# Variants of a minibinder against mouse glia maturation factor beta

Our target was mouse glia maturation factor beta, a small relative of the actin-binding protein cofilin. The site spanned helices, strands and loops, mixing aromatic rings with charged side chains and accessible backbone.

Target sequence: SESLVVCDVAEDLVEKLRKFRFRKETHNAAIIMKIDKDERLVVLDEELEGVSPDELKDELPERQPRFIVYSYKYQHDDGRVSYPLCFIFSSPVGCKPEQQMMYAGSKNKLVQTAELTKVFEIRNTEDLTEEWLREKLGFFH

Starting binder, 91 residues: SEAEEELRRARERLVVAMKLVMREAARNPSPFNRRVYNNLAYIAEVFEEGSDDYVGRMDDLGEDALEVEMDPRERREVAAAFRAYMDAAYR

Backbone model:
């Protein structure tokens, strides 16, 4: 059913996502995004540079949803290095139902706006580990 | 320089390959194929402007491009074009 609020993406965030999507830097980096309920917009929460998956996990609220775009330096088993760009929806158990609904209803529009192809979801911030991420990214080999 | 010429040739080869992928993505639209199309179109535009420093997403974009259904011979050329570009650009 489709009675949910679908939030637009703030214009300055759209441009930031475009620049991030095609960035040349090879170190890990993340954009954390949240919904501004009053404006019904997806907006920037925080920008992080040089963060591991475990450090990224520590920046996420345990009982509020967040959207994340994460550039991860991935070392393949054969020694090749790549820099996949991942969308991660953090939807922790215990979030207020109306928050969960608003984020869930807005996820697809944000993914479409950001033009991202690797889309993952976690139901607990503790699930965001390097092992988990590498397993998800290994599926795309 | 020799290195600059190699990169230019690799970029030109890759533009041709990206347009082939875009053609196939347009023929078989899906949300995934649309995103691949849009990303490759942007990069092709950047390459036409003369920028050859766009390296940080070419591995990711190449992986996505190869998920678009295409003739096996064409798929091999697309893979080779992305690899040649990355080899030249990482030097």
């Amino acid at each position: 059913s489709e009675s949910l609020v679908v939030c637009d993406v703030a214009e300055d965030l759209v441009e930031k996502l475009r620049k991030f999507r095609f960035r040349k830097e090879t170190h890990n980096a993340a954009i954390i995004m949240k919904i501004d309920k009053d404006e019904r917009l997806v907006v920037l929460d925080e920008e992080l540079e040089g963060v591991s998956p475990d450090e990224l996990k520590d920046e996420l609220p345990e009982r509020q949803p967040r959207f994340i775009v994460y550039s991860y330096k991935y070392q393949h088993d054969d020694g090749r290095v790549s820099y996949p760009l991942c969308f991660i929806f953090s939807s922790p158990v215990g979030c207020k139902p109306e928050q969960q609904m608003m984020y869930a209803g807005s996820k697809n529009k944000l993914v479409q706006t950001a033009e991202l192809t690797k889309v993952f979801e976690i139901r607990n911030t503790e699930d965001l580990t390097e092992e988990w991420l590498r397993e998800k990214l290994g599926f795309f080999h | 320089s020799e290195a600059e010429e190699e990169l230019r040739r690799a970029r030109e080869r890759l533009v041709v390959a990206m347009k082939l992928v875009m053609r196939e993505a347009a023929r078989n639209p899906s949300p995934f194929n649309r995103r691949v199309y849009n990303n490759l179109a942007y990069i092709a535009e950047v390459f036409e402007e003369g920028s050859d420093d766009y390296v940080g997403r070419m591995d990711d974009l190449g992986e996505d491009a190869l998920e678009v259904e295409m003739d096996p011979r064409e798929r091999r050329e697309v893979a080779a074009a992305f690899r040649a570009y990355m080899d030249a650009a990482y030097r």

At the start, binder helix 2 lay against target F22, E115 and T117, and the following loop reached target K24. Helix 3 ran past target S82 to L85 and presented acidic side chains to target K118.

Every structure and outcome here came from computation, not from a laboratory measurement. Each variant was built on, and compared with, the best design so far, which we will call the current lead.

## R34K+M58A+R83A

With R34K+M58A+R83A, computed binding stayed about level, and the start remained the current lead. Binder K34 lacked the arginine's salt bridge to target E115, while positions 58 and 83 had no lasting contacts to lose. New hydrogen bonds from binder R35 to target Q112 and L116 may have compensated.

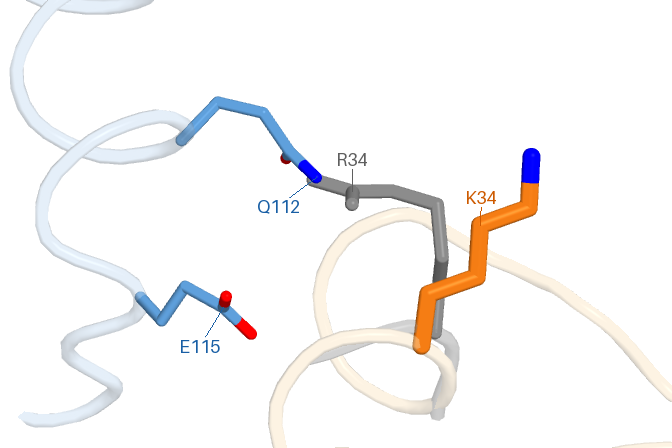
R34K near target Q112 and E115, with the old side chain gray, the new one orange and target residues blue. These views use one predicted model apiece and draw its polar contacts as dashes; the text goes by what most predictions agree on, which may be fewer bonds.

## I43Y+D60Q

I43Y+D60Q sent computed binding sharply up and became the current lead. Binder position 43 rested against target F22 either way. Q60 traded a salt bridge with target K118 for hydrogen bonds to target T117 and the L85 backbone. The longer, neutral amide can donate as well as accept hydrogen bonds, which may suit this spot, though neither change was tested alone.

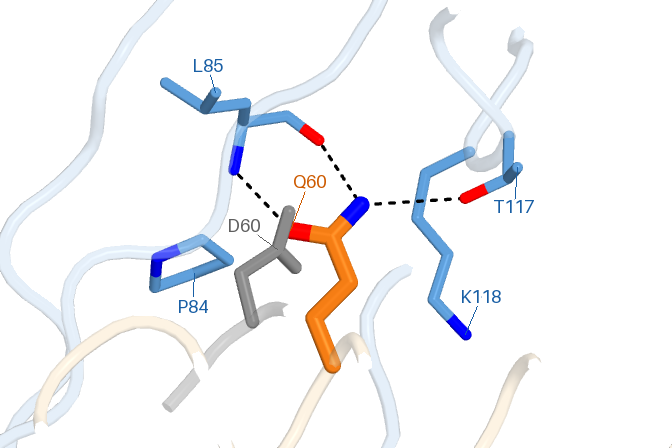
D60Q among target P84, L85, T117 and K118.

## Y42F+D53G+D59P

Y42F+D53G+D59P was expected to enhance affinity, and all three changes were carried forward. Binder F42 kept a ring against target F22. Removing the aspartates cost salt bridges to target K24 and R80, but P59 settled against target S82. On binder helix 4, D87 now paired with target R80 and Y90 met target V81, so a broader interface may explain the gain.

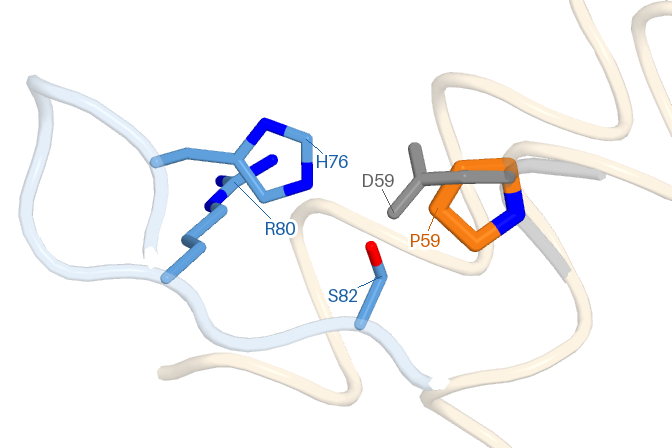
D59P beside target H76, R80 and S82.

## F42I+E63S

After F42I+E63S, computed binding went down steeply. Binder I42 still touched target F22, and S63 met target F140 but lacked the glutamate's salt bridge to target K118. Losing the flat aromatic face, the charge pair or both could account for the drop.

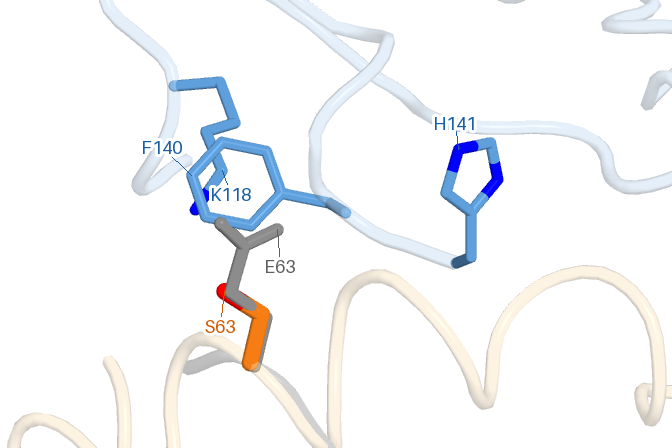
E63S with target K118, F140 and H141.

## R35A+M70T

R35A+M70T was expected to reduce affinity greatly, and the binder could no longer be placed reliably. Its R35 had lain along target V111, Q112 and E115, hydrogen bonding to Q112 and the L116 backbone. Binder M70 had no stable contact, making the lost arginine the likelier, though unproven, cause.

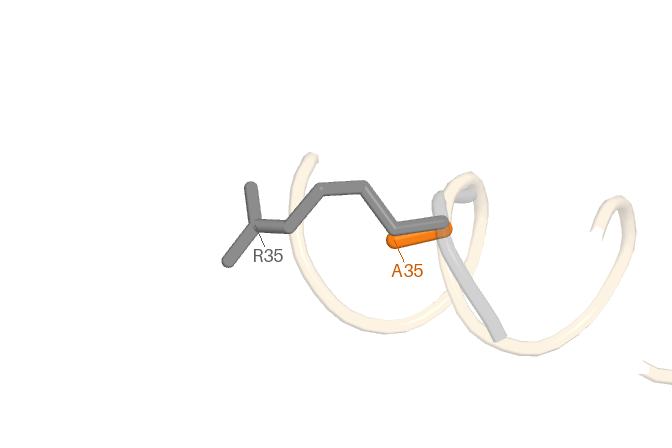
R35A, with the old binder laid onto the new pose.

## R35S+V55Y

For R35S+V55Y, computed binding went down. Binder S35 retained only the contact with target E115, while Y55 merely grazed target E25 and V81. Serine can hydrogen bond, but was probably too short to reach the arginine's partners.

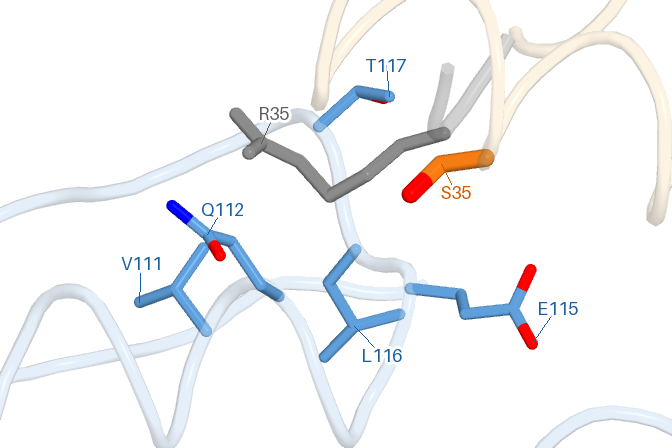
R35S alongside target V111, Q112, E115 and L116.

## R57Y+E63A

R57Y+E63A brought computed binding far down, leaving no trustworthy arrangement of the complex. Binder R57 had hydrogen bonded to the target backbone at R21, R23 and Y83 and paired with target E25, while E63 had paired with target K118. Tyrosine lacks arginine's fan of donors and alanine has no charge, so either change could have mattered.

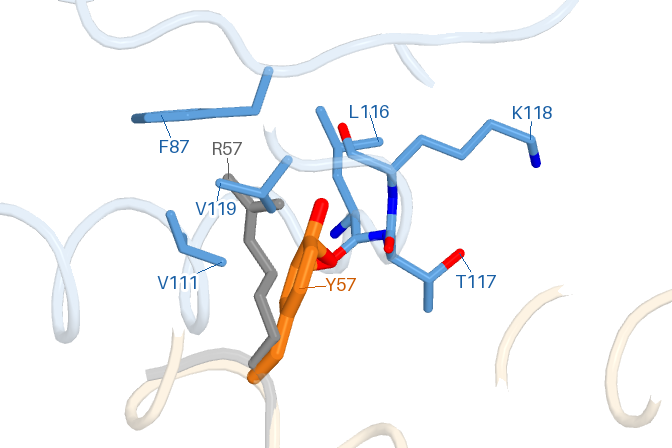
R57Y, with the old binder overlaid on the new pose, near target F87, V111 and L116 to V119.

## M86I

On its own, M86I was expected to reduce affinity. Both side chains only brushed target R80, so direct contacts did not explain the result. Elsewhere, binder Y54 lost its packing on target F22 and binder R83 approached the like-charged target R80, hinting that the branched isoleucine shifted the helices.

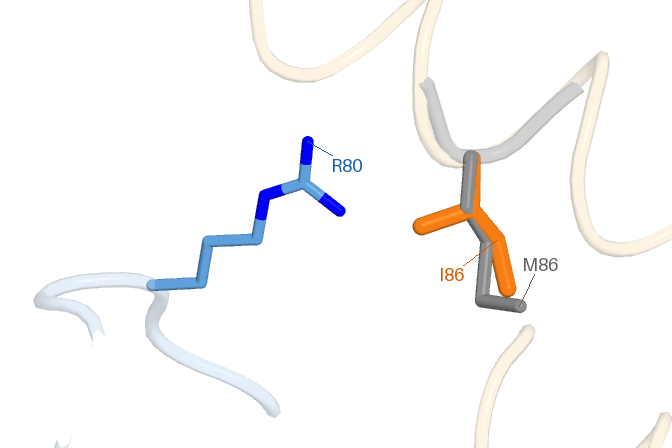
M86I near target R80.

## R34N+F42M+Q60L

With R34N+F42M+Q60L, computed binding fell a long way. Binder N34 let go of target Q112, and M42 met target F22 without a ring. L60 fitted against target P84, L85 and K118, but its hydrocarbon side chain could not hydrogen bond to the L85 backbone. Packing alone may have been insufficient there, although the changes could not be separated.

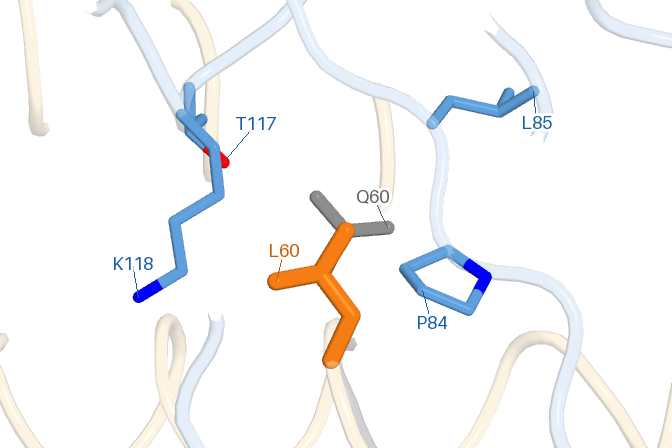
Q60L among target P84, L85, T117 and K118.

## S51D

S51D nudged computed binding up and became the current lead. The serine in this binder loop had made no lasting contact, whereas aspartate formed a salt bridge with target K24. Charge pairs exposed to water often add little, which would fit the slight gain.

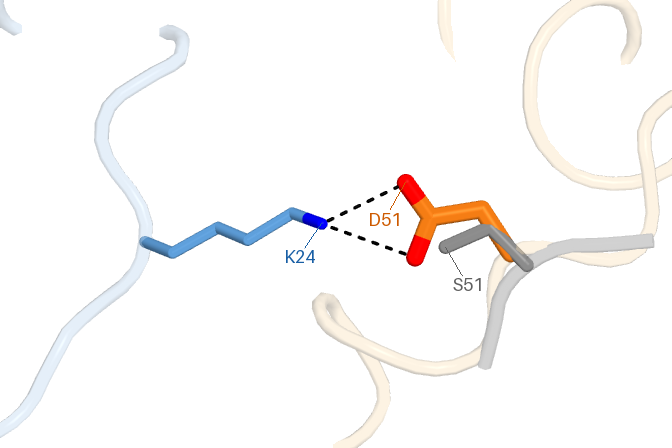
S51D beside target K24.

## Y54L+G56Y

Y54L+G56Y was expected to reduce affinity substantially. Binder L54 still touched target K24 but lost the tyrosine's packing and backbone hydrogen bond with target F22. Y56 gained contacts with target R23 and Y83, yet gave up the glycine's backbone-to-backbone bond with Y83. That close approach may require a very small residue.

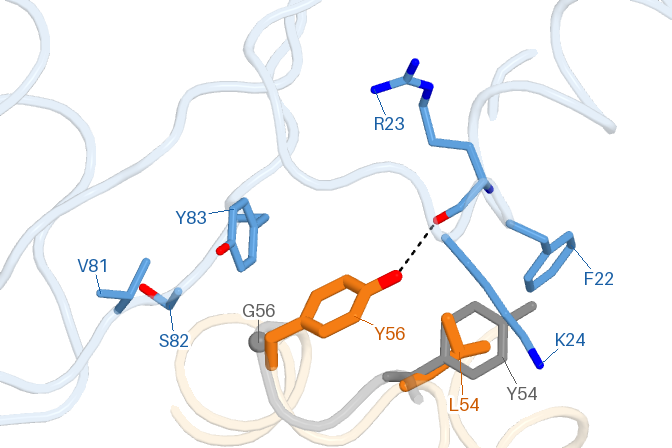
Y54L+G56Y with target F22, R23, K24 and Y83.

## R35A+F42Y+Q60D

Under R35A+F42Y+Q60D, computed binding went down. Binder A35 touched only target E115, Y42 stayed on target F22, and D60 lost the bond to the target L85 backbone. The missing hydrogen bonds were a plausible cost. The complex still had a defined arrangement, so alanine at 35 did not invariably dislodge the binder.

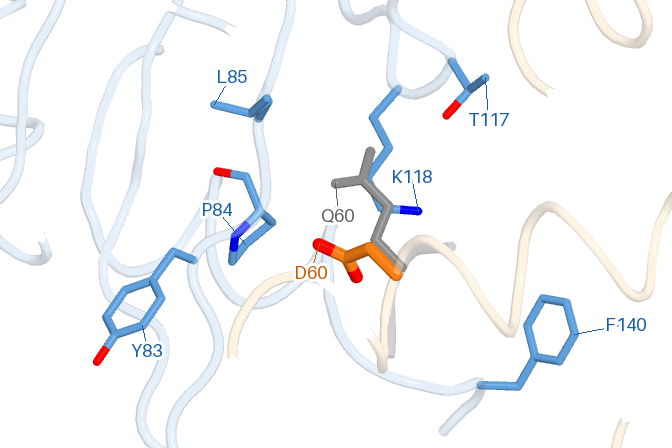
Q60D near target P84, L85, K118 and F140.

## P31S+E63F+Y90H

P31S+E63F+Y90H produced a large fall in computed binding. Binder position 31 only skimmed target Q112 either way. F63 lay against target F140 and H141 without the salt bridge to K118, and H90 lost the tyrosine's hold on target R80 and V81. Both losses may have contributed.

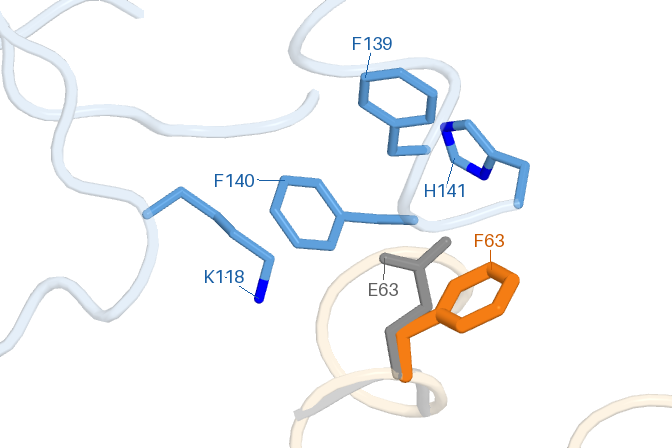
E63F with target K118, F139, F140 and H141.

## R34K+Q60D+Y90N

R34K+Q60D+Y90N was expected to reduce affinity strongly. Binder position 34 had little contact to lose, but D60 kept only target P84, and N90 no longer reached target R80 or V81. Weakening helices 3 and 4 together probably mattered most.

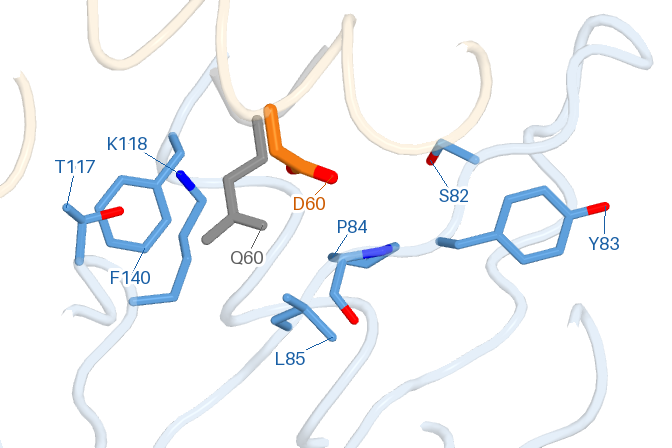
Q60D beside target S82 to L85, K118 and F140.

## F42Y+Q60D

With F42Y+Q60D, computed binding dropped sharply. Binder Y42 remained on target F22, and D60 formed a salt bridge with target K118 but lost the L85 backbone bond. An attractive charge pair was evidently not enough. The contacts did not explain why this variant fared worse than the one that also carried R35A.

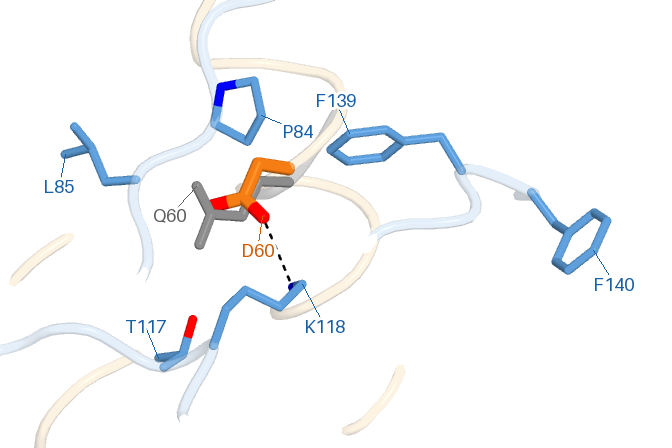
Q60D among target P84, L85, K118 and F139.

## P59L

P59L left computed binding essentially unchanged and was not kept. Binder P59 had touched target S82 and F140, while leucine touched target F139 instead. One nonpolar contact seemed able to stand in for the others, suggesting the proline ring was not essential.

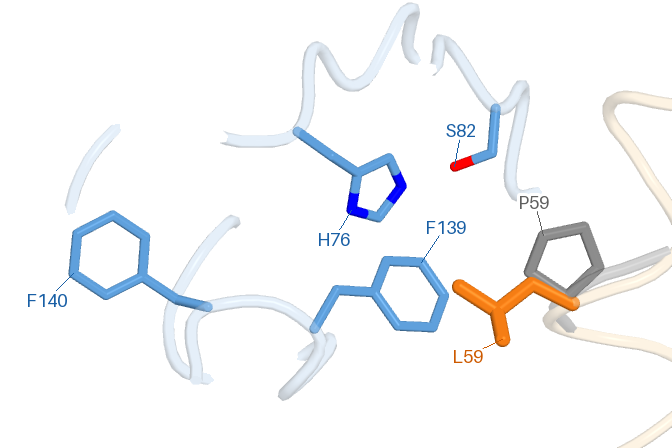
P59L with target H76, S82, F139 and F140.

## G53W+E63Y

G53W+E63Y took computed binding far down. Binder W53 leaned on target K24, and Y63 packed against and hydrogen bonded to target F139 and H141. These contacts apparently could not offset losing the salt bridge to target K118, along with binder R35's grip on target Q112.

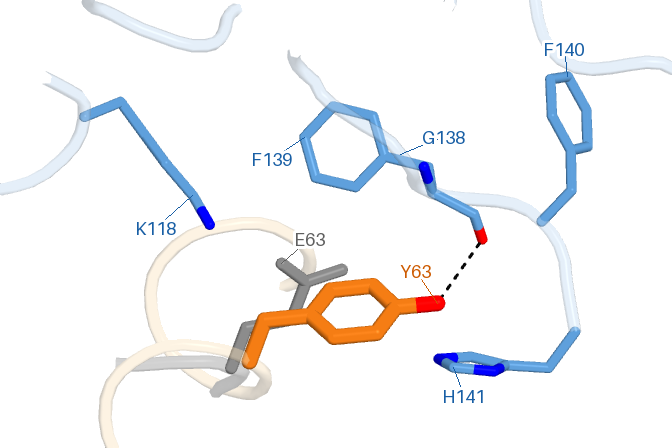
E63Y near target K118 and G138 to H141.

## G53D+G56W+Q60V

G53D+G56W+Q60V was expected to reduce affinity severely, and no reliable placement emerged. Binder G56 and Q60 had bonded to the target backbone at Y83 and L85, respectively. Tryptophan may have crowded that stretch, and valine had no amide to offer, but the new contacts could not be read.

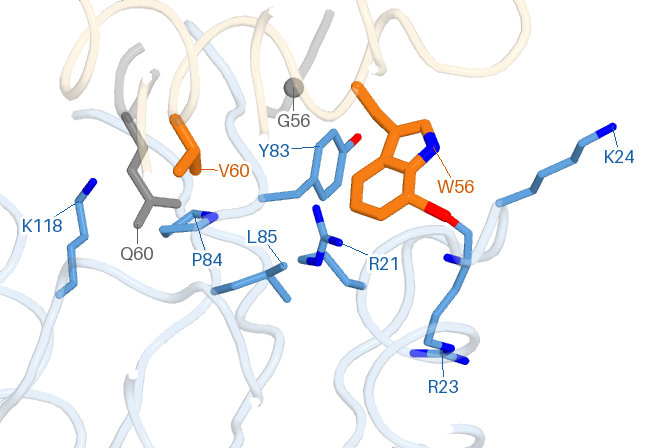
G56W+Q60V with target R23, Y83, P84, L85 and K118.

## R34L+G56L+R57E

After R34L+G56L+R57E, computed binding plunged and the binder's position became uncertain. Its R34 had been peripheral, whereas G56 and R57 had held the target backbone. Glutamate cannot replace arginine as a donor to backbone carbonyls, and leucine at 56 may have obstructed the approach to target Y83.

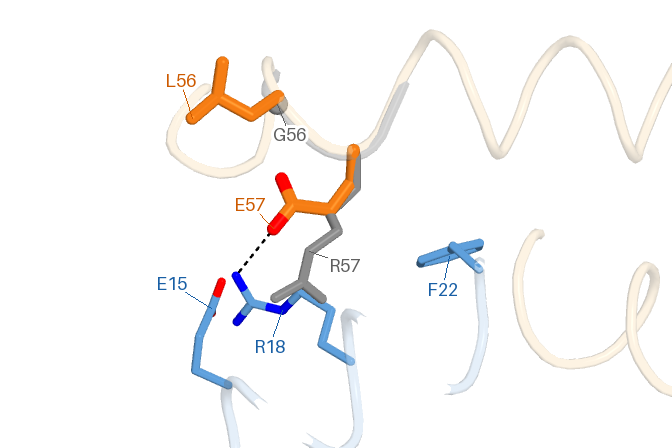
G56L+R57E, with the old binder superimposed on the new pose, near target E15, R18 and F22.

## The overall best design and what the target favored

The best design was the S51D variant, carrying Y42F+I43Y+S51D+D53G+D59P+D60Q in all. Its computed binding was far above that of the start, and its interface was predicted with confidence.

Final sequence: SEAEEELRRARERLVVAMKLVMREAARNPSPFNRRVYNNLAFYAEVFEEGDDGYVGRMPQLGEDALEVEMDPRERREVAAAFRAYMDAAYR

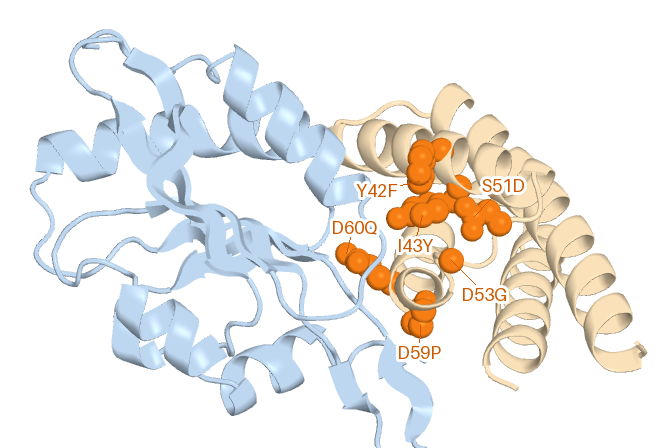
The final complex, with the target pale blue, the binder pale orange and side chains that differ from the start as orange spheres.

So what did this target want? The predictions favored hydrogen bonds to its backbone, made by long arginines at binder positions 35 and 57, glutamine at 60, tyrosines at 54 and 90, and the main chain of glycine at 56. They also favored phenylalanine at 42 against target F22. Acidic residues were best placed at binder 51 for target K24, at 63 and 64 for target K118, and at 87 for target R80.

Binder position 59 tolerated proline or leucine, and 34, 58 and 83 appeared permissive. The predictions argued against shortening 35 or 90, adding bulk at 56, replacing R57, removing the ring at 42 or 54, neutralizing 63, using an acidic or nonpolar residue at 60, and placing isoleucine at 86. Because most changes came in groups, most of these preferences remained inferences about individual positions.